# Substitutions in a minibinder against a Priestia class II glutamine amidotransferase

The target was a class II glutamine amidotransferase from Priestia.

Target sequence: MCGIFGFIGSKPDLSLLKEIGELASTRGVHGWGVASDRYFEVGNGKLEQKIDILDSFKDESWLIGHCRLATFGNYNGVVQPLRSERHIFAHNGNVYNYKYLANYIHYTMKTDCDSEVIGALLDVGYSLRKVSQLLNQPYAILTTTKKGMSAIRKGLPLFVSEREEGTYFCSRAFDRSEPLKEGREYSYK

Starting binder sequence: SPFRDAVRNEDDRRVFRRNYRDNVAVARDMARRIRQTGNPRIFRDELFELRMLLEIIREMREALQ

Predicted complex (target, then binder):
């Protein structure tokens, strides 16, 4: 379980960005990461307690945030958003078949985190929609793409709001947001 | 249980028990908001998410016994 939030556009409304970061932090209280083109900030505990770190992202044209809810405390320090060769992404869910998928594309896993295989699949050229079809468990995914950012979900929540300055995403509903339709890839610049 | 090894020593057991309590707290907040929301699209999605979390909590509780 986790909280995901994100933005793509010209630059975010900082007040709204902090709102969705705080909402996402209610789903993950043990650690957090926020990535953009220029910055990658991580911390322990609940992002809400460090919400002013988002001031560093005020001029970024995109960002992805992830708030972790741990079961096992020694989950080897893997922090989302994850970085593959060509993508930065956040994932909520489980990929129980991750070893099969890695073997299918001849990919050697670098960590024991199941979510890593999603980046590997994207890197070999699968669309996010195709990646999602290979997953047999509920998911929510937000990823950078060559053209911008893409999102997809099934069973796990992800909400979107399109504003004048850009598009916002959060695992929780927020003002003027709508849930993504399940199994549909949404792409933004 | 997928969590059996997590409770093998006292330090790991302490962290695991704290994580269990935090998972329970998140589930309680989700349940409260489901009861308060009137939006059926939010309610359906959050209910499914809560059911998944409750199964994880049950498995964690079993590993602590």
């Amino acid at each position: 379980m986790c909280g995901i939030f994100g933005f793509i556009g010209s630059k975010p409304d900082l007040s709204l960005l902090k709102e969705i970061g705080e909402l996402a932090s209610t789903r993950g209280v043990h650690g957090w990461g926020v990535a953009s083109d220029r910055y990658f900030e991580v911390g322990n505990g609940k992002l809400e307690q460090k919400i002013d770190i988002l001031d560093s992202f005020k001029d970024e044209s995109w960002l992805i945030g992830h708030c972790r809810l741990a079961t096992f405390g020694n989950y080897n320090g893997v922090v989302q958003p994850l970085r593959s060769e060509r993508h930065i992404f956040a994932h909520n869910g489980n990929v129980y078949n991750y070893k099969y998928l890695a073997n299918y594309i001849h990919y050697t896993m670098k960590t024991d985190c199941d979510s890593e295989v999603i980046g590997a699949l994207l890197d070999v050229g699968y669309s996010l929609r195709k990646v999602s079809q290979l997953l047999n468990q509920p998911y929510a995914i937000l990823t950078t793409t060559k053209k911008g950012m893409s999102a997809i979900r099934k069973g796990l929540p992800l909400f979107v709001s399109e504003r004048e300055e850009g598009t916002y995403f959060c695992s929780r509903a927020f003002d003027r947001s709508e849930p993504l339709k399940e199994g549909r890839e949404y792409s933004y610049k | 249980s997928p969590f059996r090894d997590a409770v093998r020593n006292e330090d790991d057991r302490r962290v695991f028990r704290r994580n269990y309590r935090d998972n329970v707290a998140v589930a309680r907040d989700m349940a409260r908001r489901i009861r308060q929301t009137g939006n059926p699209r939010i309610f359906r999605d959050e209910l499914f998410e809560l059911r998944m979390l409750l199964e994880i909590i049950r498995e964690m509780r079993e590993a602590l016994q």

All structures and effects on binding described here were computed predictions, not laboratory measurements.

## 1. N19T

Introducing N19T into the binder greatly decreased its predicted affinity relative to the starting design, which remained the baseline. In helix 1, N19 had rested against target H30, A70 and T71 and hydrogen-bonded to the T71 backbone. The variant could not be placed reliably on the target. The shorter, branched threonine probably could not reproduce that bond.

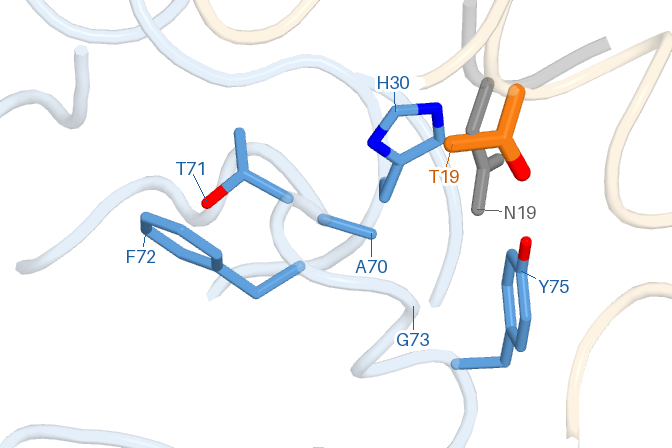
N19T, with the old side chain in gray, the new one in orange and target residues including H30, A70 and T71 in blue. These views use one predicted model apiece and draw its polar contacts as dashes; only those that persist from model to model count as bonds in the text.

## 2. A6I+F16M+M52N

The A6I+F16M+M52N combination severely compromised predicted affinity and was discarded. Binder loop position 6 kept its contact with target F72, while position 16 in helix 1 shifted from target T71 to F72. In helix 2, M52 had lain against target P138 and L156, whereas asparagine found no stable partner. Losing this nonpolar contact may have contributed, but the round did not separate the substitutions.

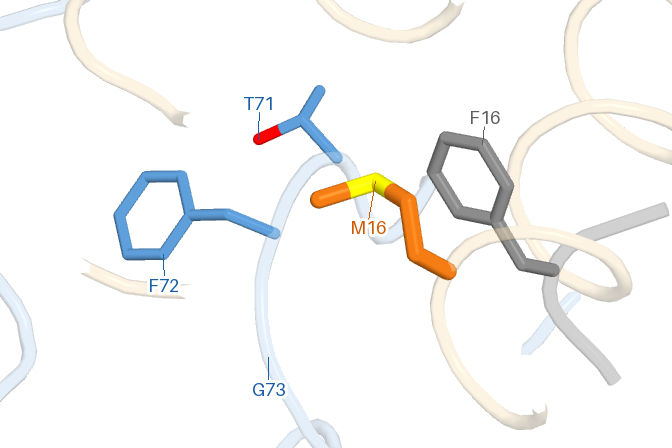
F16M beside target T71, F72 and G73.

## 3. R41E

With R41E in place, the binder roughly matched the baseline in predicted binding, and arginine was retained. R41, in helix 2, had only grazed target E178 and P179, and glutamate grazed P179 alone. The position appeared too peripheral for charge reversal to matter.

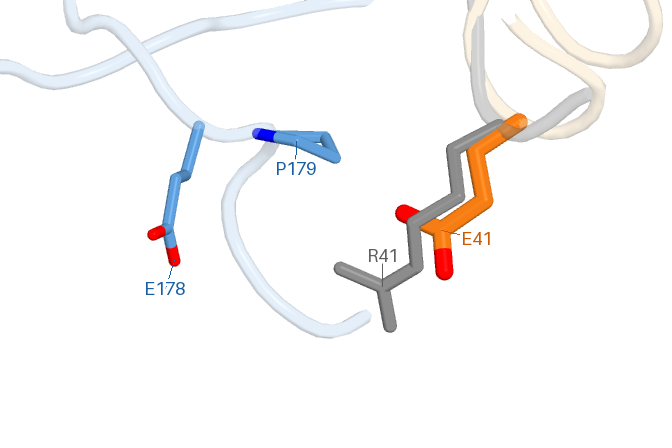
R41E near target E178 and P179.

## 4. F16M+N23P+R33K

Introducing F16M+N23P+R33K was predicted to lower binding sharply, so the baseline stood. In helix 1, F16 had touched target T71, R33 had lain against target R172, and N23 had contacted target L69 while hydrogen-bonding to the A70 backbone. No dependable binding arrangement emerged for the variant. Proline was a plausible cause, since it lacks the side-chain amide and disrupts helices, but it was not tested alone.

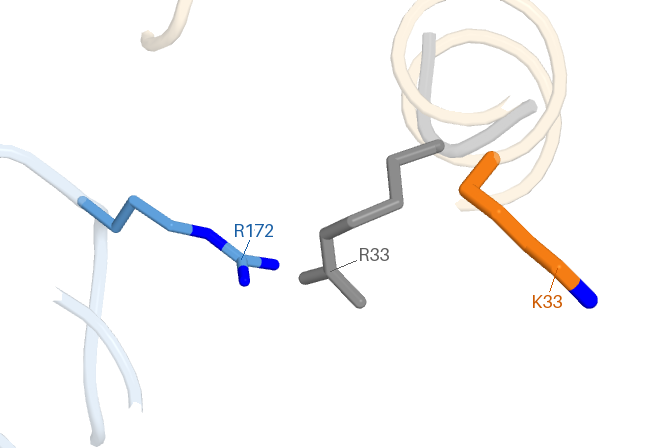
R33K near target R172, with the variant superimposed on the baseline pose.

## 5. D45V

Introducing D45V into the binder increased its predicted affinity, and the variant became the baseline. D45, in helix 2, had formed a salt bridge with target R153 but also lay near the like-charged target E182. Valine instead nestled against target P157, F159 and P179. Nearby, binder E49 gained packing against target R27 and lost it against L156, while binder L53 reached target M1. Covering a nonpolar patch and removing a repulsion apparently outweighed the lost salt bridge.

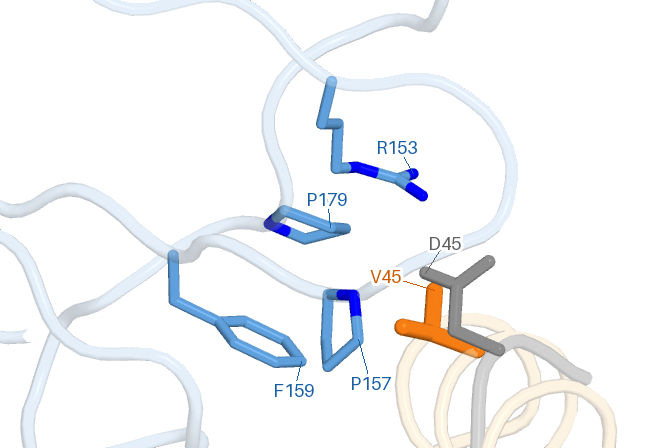
D45V among target R153, P157, F159 and P179.

## 6. F16L+E46L+E49I

The F16L+E46L+E49I combination strongly compromised modelled affinity and was rejected. Binder F16 had contacted target T71 and F72. In helix 2, E46 had skimmed target R27, while E49 had formed a salt bridge with R27 and lain against target M1 and P157. The variant yielded no credible complex. Removing both carboxylates may have left R27 without a countercharge, although no single substitution could be blamed.

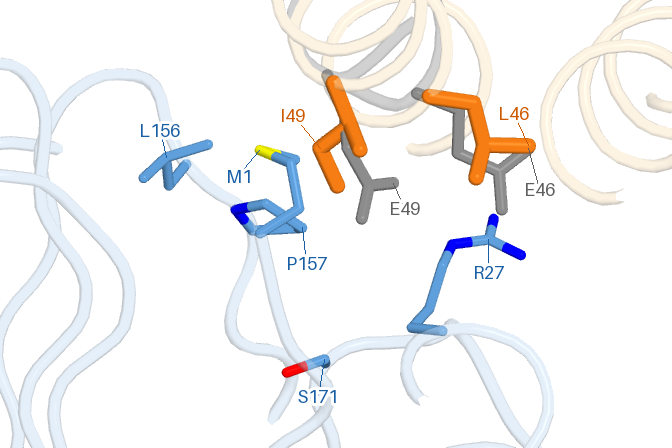
E49I and E46L near target M1, R27 and P157, with the variant overlaid on the baseline pose.

## 7. E49K+M52Q+I56V

With E49K+M52Q+I56V in place, the binder was predicted to fall far below the baseline, which was kept. These helix 2 positions had covered target M1, R27, P138, L156 and P157, but the variant's placement was uncertain. Lysine put a positive charge where E49 had paired with target R27, a likely penalty that could not be separated here from the accompanying changes.

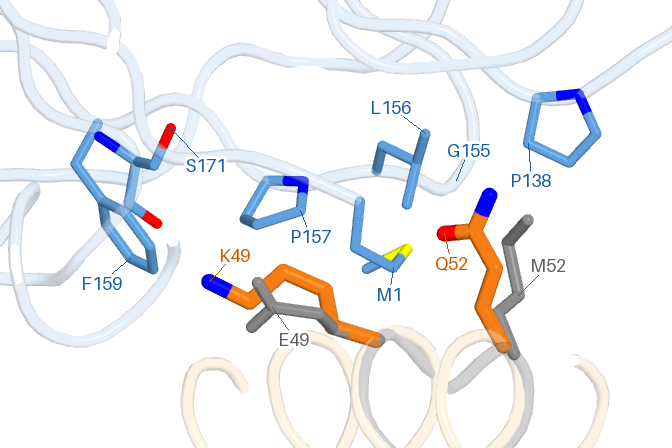
E49K and M52Q near target M1, P138, L156 and P157, with the variant superimposed on the baseline pose.

## 8. M52I

Introducing M52I was predicted to leave binding essentially intact, and methionine was retained. Isoleucine met the same target residues, P138 and L156, suggesting that either nonpolar side chain suited this patch. A new hydrogen bond from binder N19 to target Y75 brought no evident benefit.

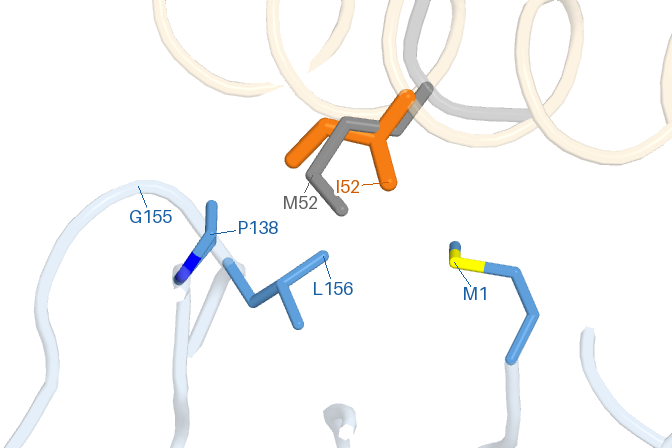
M52I beside target M1, P138, G155 and L156.

## 9. F16G+R33E+L53I

Introducing F16G+R33E+L53I into the binder increased its computed affinity, and these substitutions joined D45V in the baseline. In helix 1, R33 had faced the like-charged target R172, whereas glutamate formed salt bridges with both target R27 and R172. Binder I53 preserved the contact with target M1. Glycine at position 16 gave up most contact with target T71 and F72, while binder V7, M60 and A63 gained contacts with F72. Charge complementarity offered the simplest explanation, but repacking around F72 may also have helped, and no substitution was isolated.

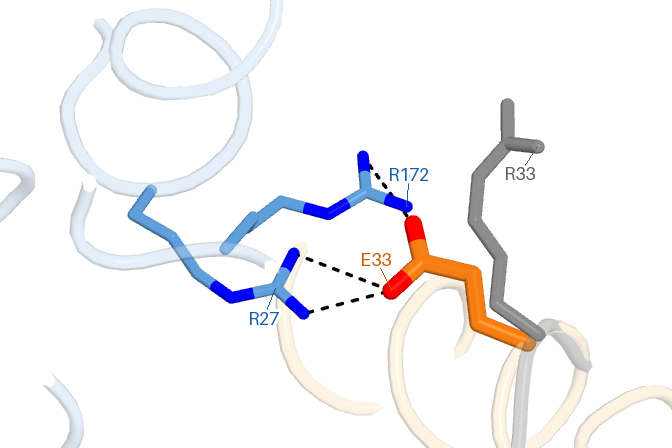
R33E with target R27 and R172.

## 10. R18E+D22A+F48D

The R18E+D22A+F48D combination largely spared predicted affinity but was not adopted. In helix 1, position 18 lost a marginal contact with target Y75, and position 22 lost its hydrogen bond to target H30 and most of its packing there and on V29. In helix 2, F48 had covered target P138 and G155, whereas aspartate sat near the like-charged target E182. Binder N19 gained a hydrogen bond to H30, but the contacts did not readily explain why so many losses were tolerated.

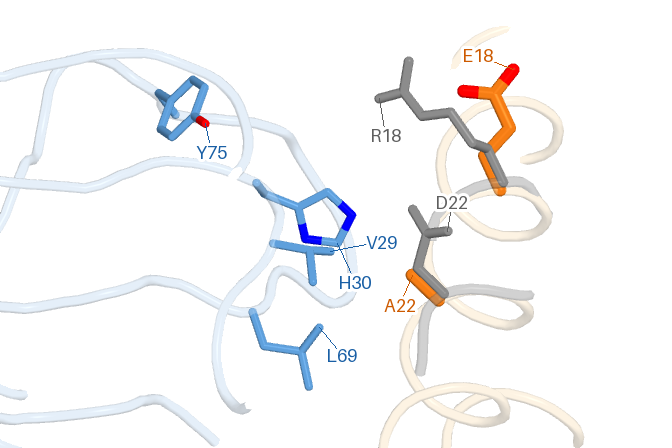
D22A and R18E near target V29, H30, L69 and Y75.

## 11. F3W+E49R+M60L

With F3W+E49R+M60L in place, the binder greatly underperformed the baseline in predicted binding and was set aside. Arginine at position 49 kept the packing against target M1, R27 and P157 and hydrogen-bonded to the target C2 backbone, but replaced the R27 salt bridge with a like-charge pairing. In the binder's loop, W3 retained target F72 but lost T71, while L60 in helix 2 retained both. Repulsion from R27 was a plausible, though unisolated, cause.

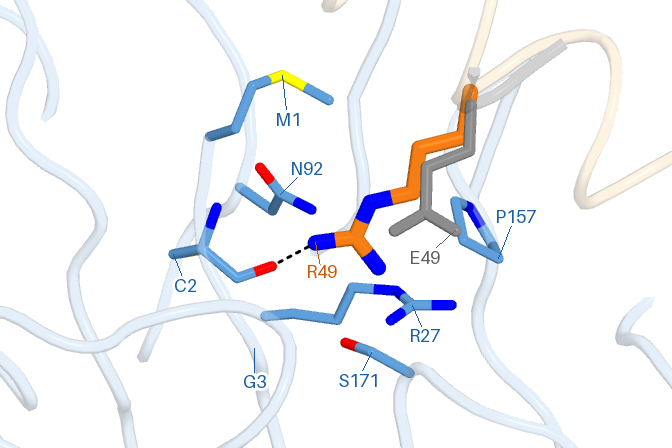
E49R among target M1, C2, R27 and P157.

## 12. D29Q

Introducing D29Q was predicted to leave binding about the same, and the baseline was unchanged. Neither side chain at this helix 1 position made a persistent target contact, which probably explained why its charge mattered little.

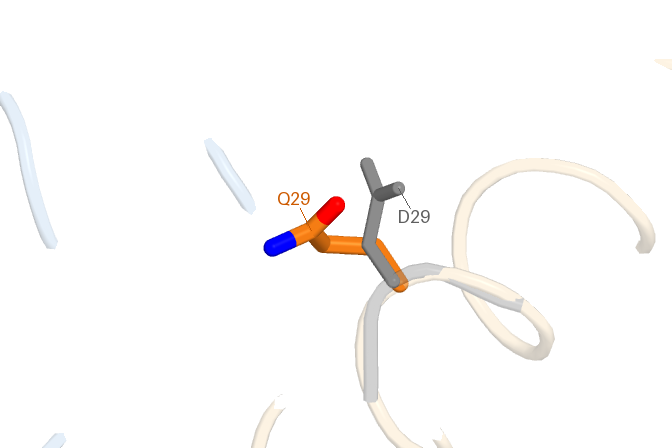
D29Q, with no target residue close enough to be drawn.

## 13. R18E+N19I+F43A

Introducing R18E+N19I+F43A into the binder decreased its predicted affinity, and the variant was dropped. Isoleucine at position 19 kept contacts with target H30, A70 and T71 and added F72 and Y75, but lost the hydrogen bond to the T71 backbone. Binder position 18 lost its slight contact with Y75, and position 43 in helix 2 had no stable target partner in either form. Together with round 1, this suggested that extra packing could not replace the asparagine's bond, although F43A might also have weakened the binder's fold.

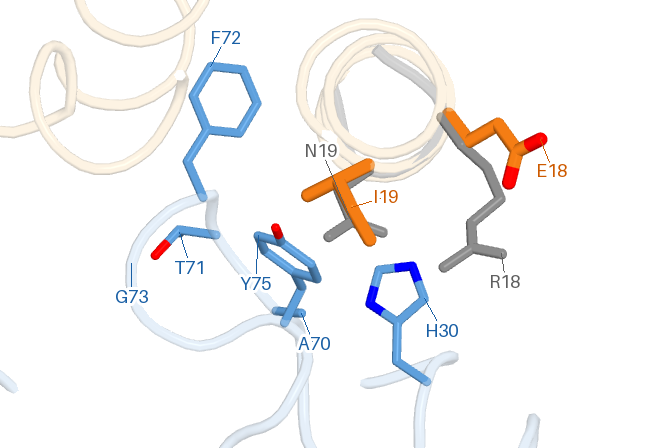
N19I and R18E near target H30, A70, T71, F72 and Y75.

## 14. M52Q

The M52Q substitution spared modelled affinity but was not carried forward. Glutamine kept the contact with target L156 and exchanged target P138 for M1. Unlike the shorter asparagine of round 2, this polar side chain still reached the surface. Its tolerance suggested that the loss in round 7 owed more to E49K, I56V or the combination.

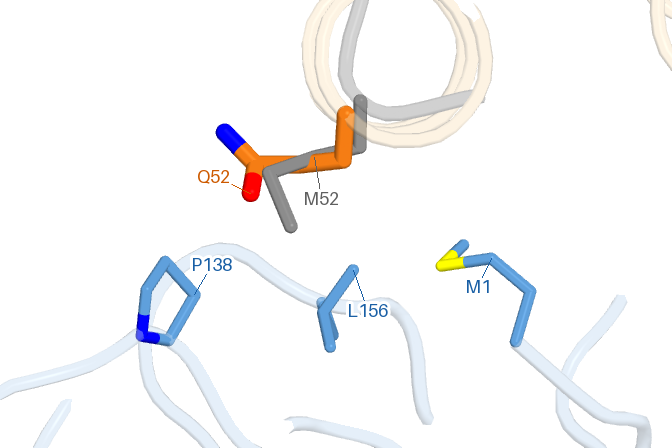
M52Q beside target M1, P138 and L156.

## 15. M60W

With M60W in place, the binder was predicted to underperform the baseline, so methionine stayed. Tryptophan still lay against target T71 and F72, but binder F3, V7 and N19 lost contacts with target T71, F72 and H30, respectively. The bulky ring probably displaced its neighbours, and new contacts from binder P2 and I56 to the same target loop apparently did not compensate.

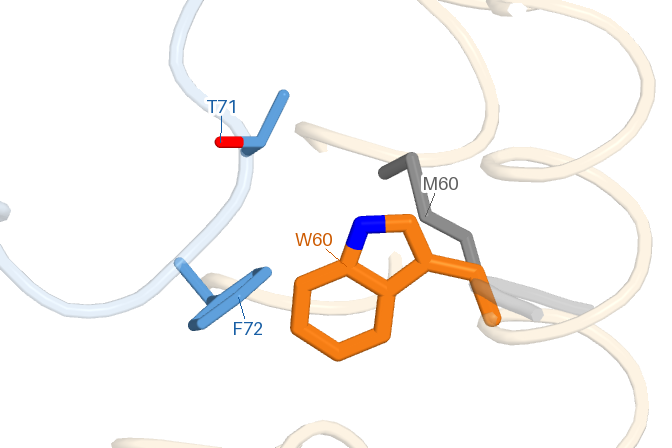
M60W against target T71 and F72.

## 16. A6R

Introducing A6R was predicted to leave binding largely intact, and alanine was retained. Both residues contacted target F72 from the binder's loop, which seemed to have room for a long, charged side chain without rewarding it.

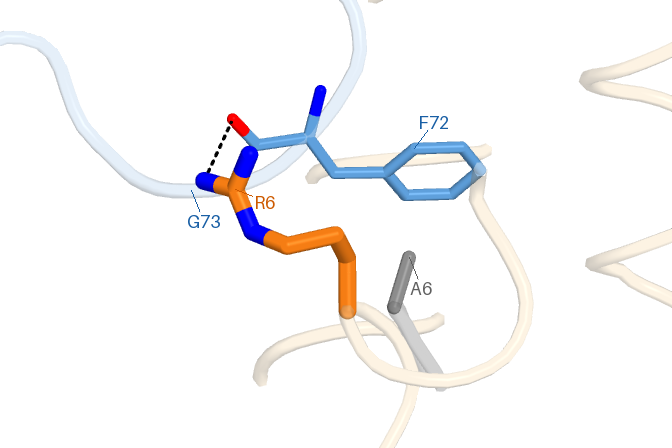
A6R beside target F72 and G73.

## 17. V26A+E33Q+E49F

Introducing V26A+E33Q+E49F into the binder greatly decreased its predicted affinity, and the baseline stood. In helix 1, V26 had contacted target R27 and L69, whereas alanine only brushed L69. Binder Q33 offered a hydrogen bond to target R172 in place of the salt bridges to R27 and R172. Binder F49 lay against target M1, R27, L156 and P157 but could not form an ion pair. Binder E46 gained a salt bridge to R27, yet weaker charge pairing overall, along with lost packing at position 26, probably accounted for the decline.

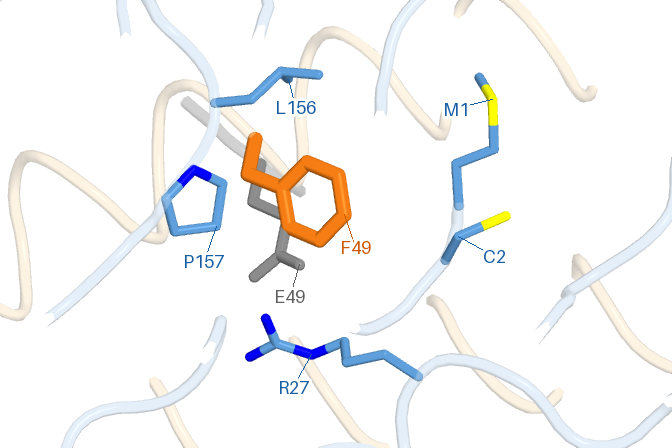
E49F among target M1, R27, L156 and P157.

## Final design and target preferences

The best design was the round 9 baseline, which carried F16G+R33E+D45V+L53I. It was predicted to bind far better than the starting design, with a confidently modelled interface.

Final binder sequence: SPFRDAVRNEDDRRVGRRNYRDNVAVARDMAREIRQTGNPRIFRVELFELRMILEIIREMREALQ

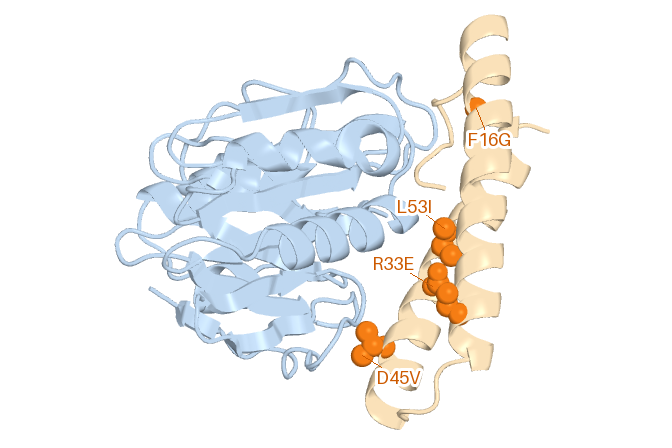
The final complex, with the target in pale blue, the binder in pale orange and side chains that differ from the start as orange spheres.

The predictions favored glutamates at binder positions 33 and 49, facing target R27 and, for position 33, R172, although this evidence came from combined substitutions. The clearest single gain came from valine at position 45, against target P157, F159 and P179. Asparagines at positions 19 and 23 held the backbone of target T71 and A70, with stronger evidence for N19. Nonpolar side chains at positions 3, 7, 60, 63 and 64 surrounded target F72, and isoleucines at 53 and 56 covered target M1.

Binder positions 6, 18, 22, 29, 41 and 48 tolerated at least one replacement, and position 52 accepted isoleucine or glutamine. The predictions disfavored replacing N19, placing tryptophan at position 60, the combination that put proline into helix 1, and every combination that removed the negative charge at position 49.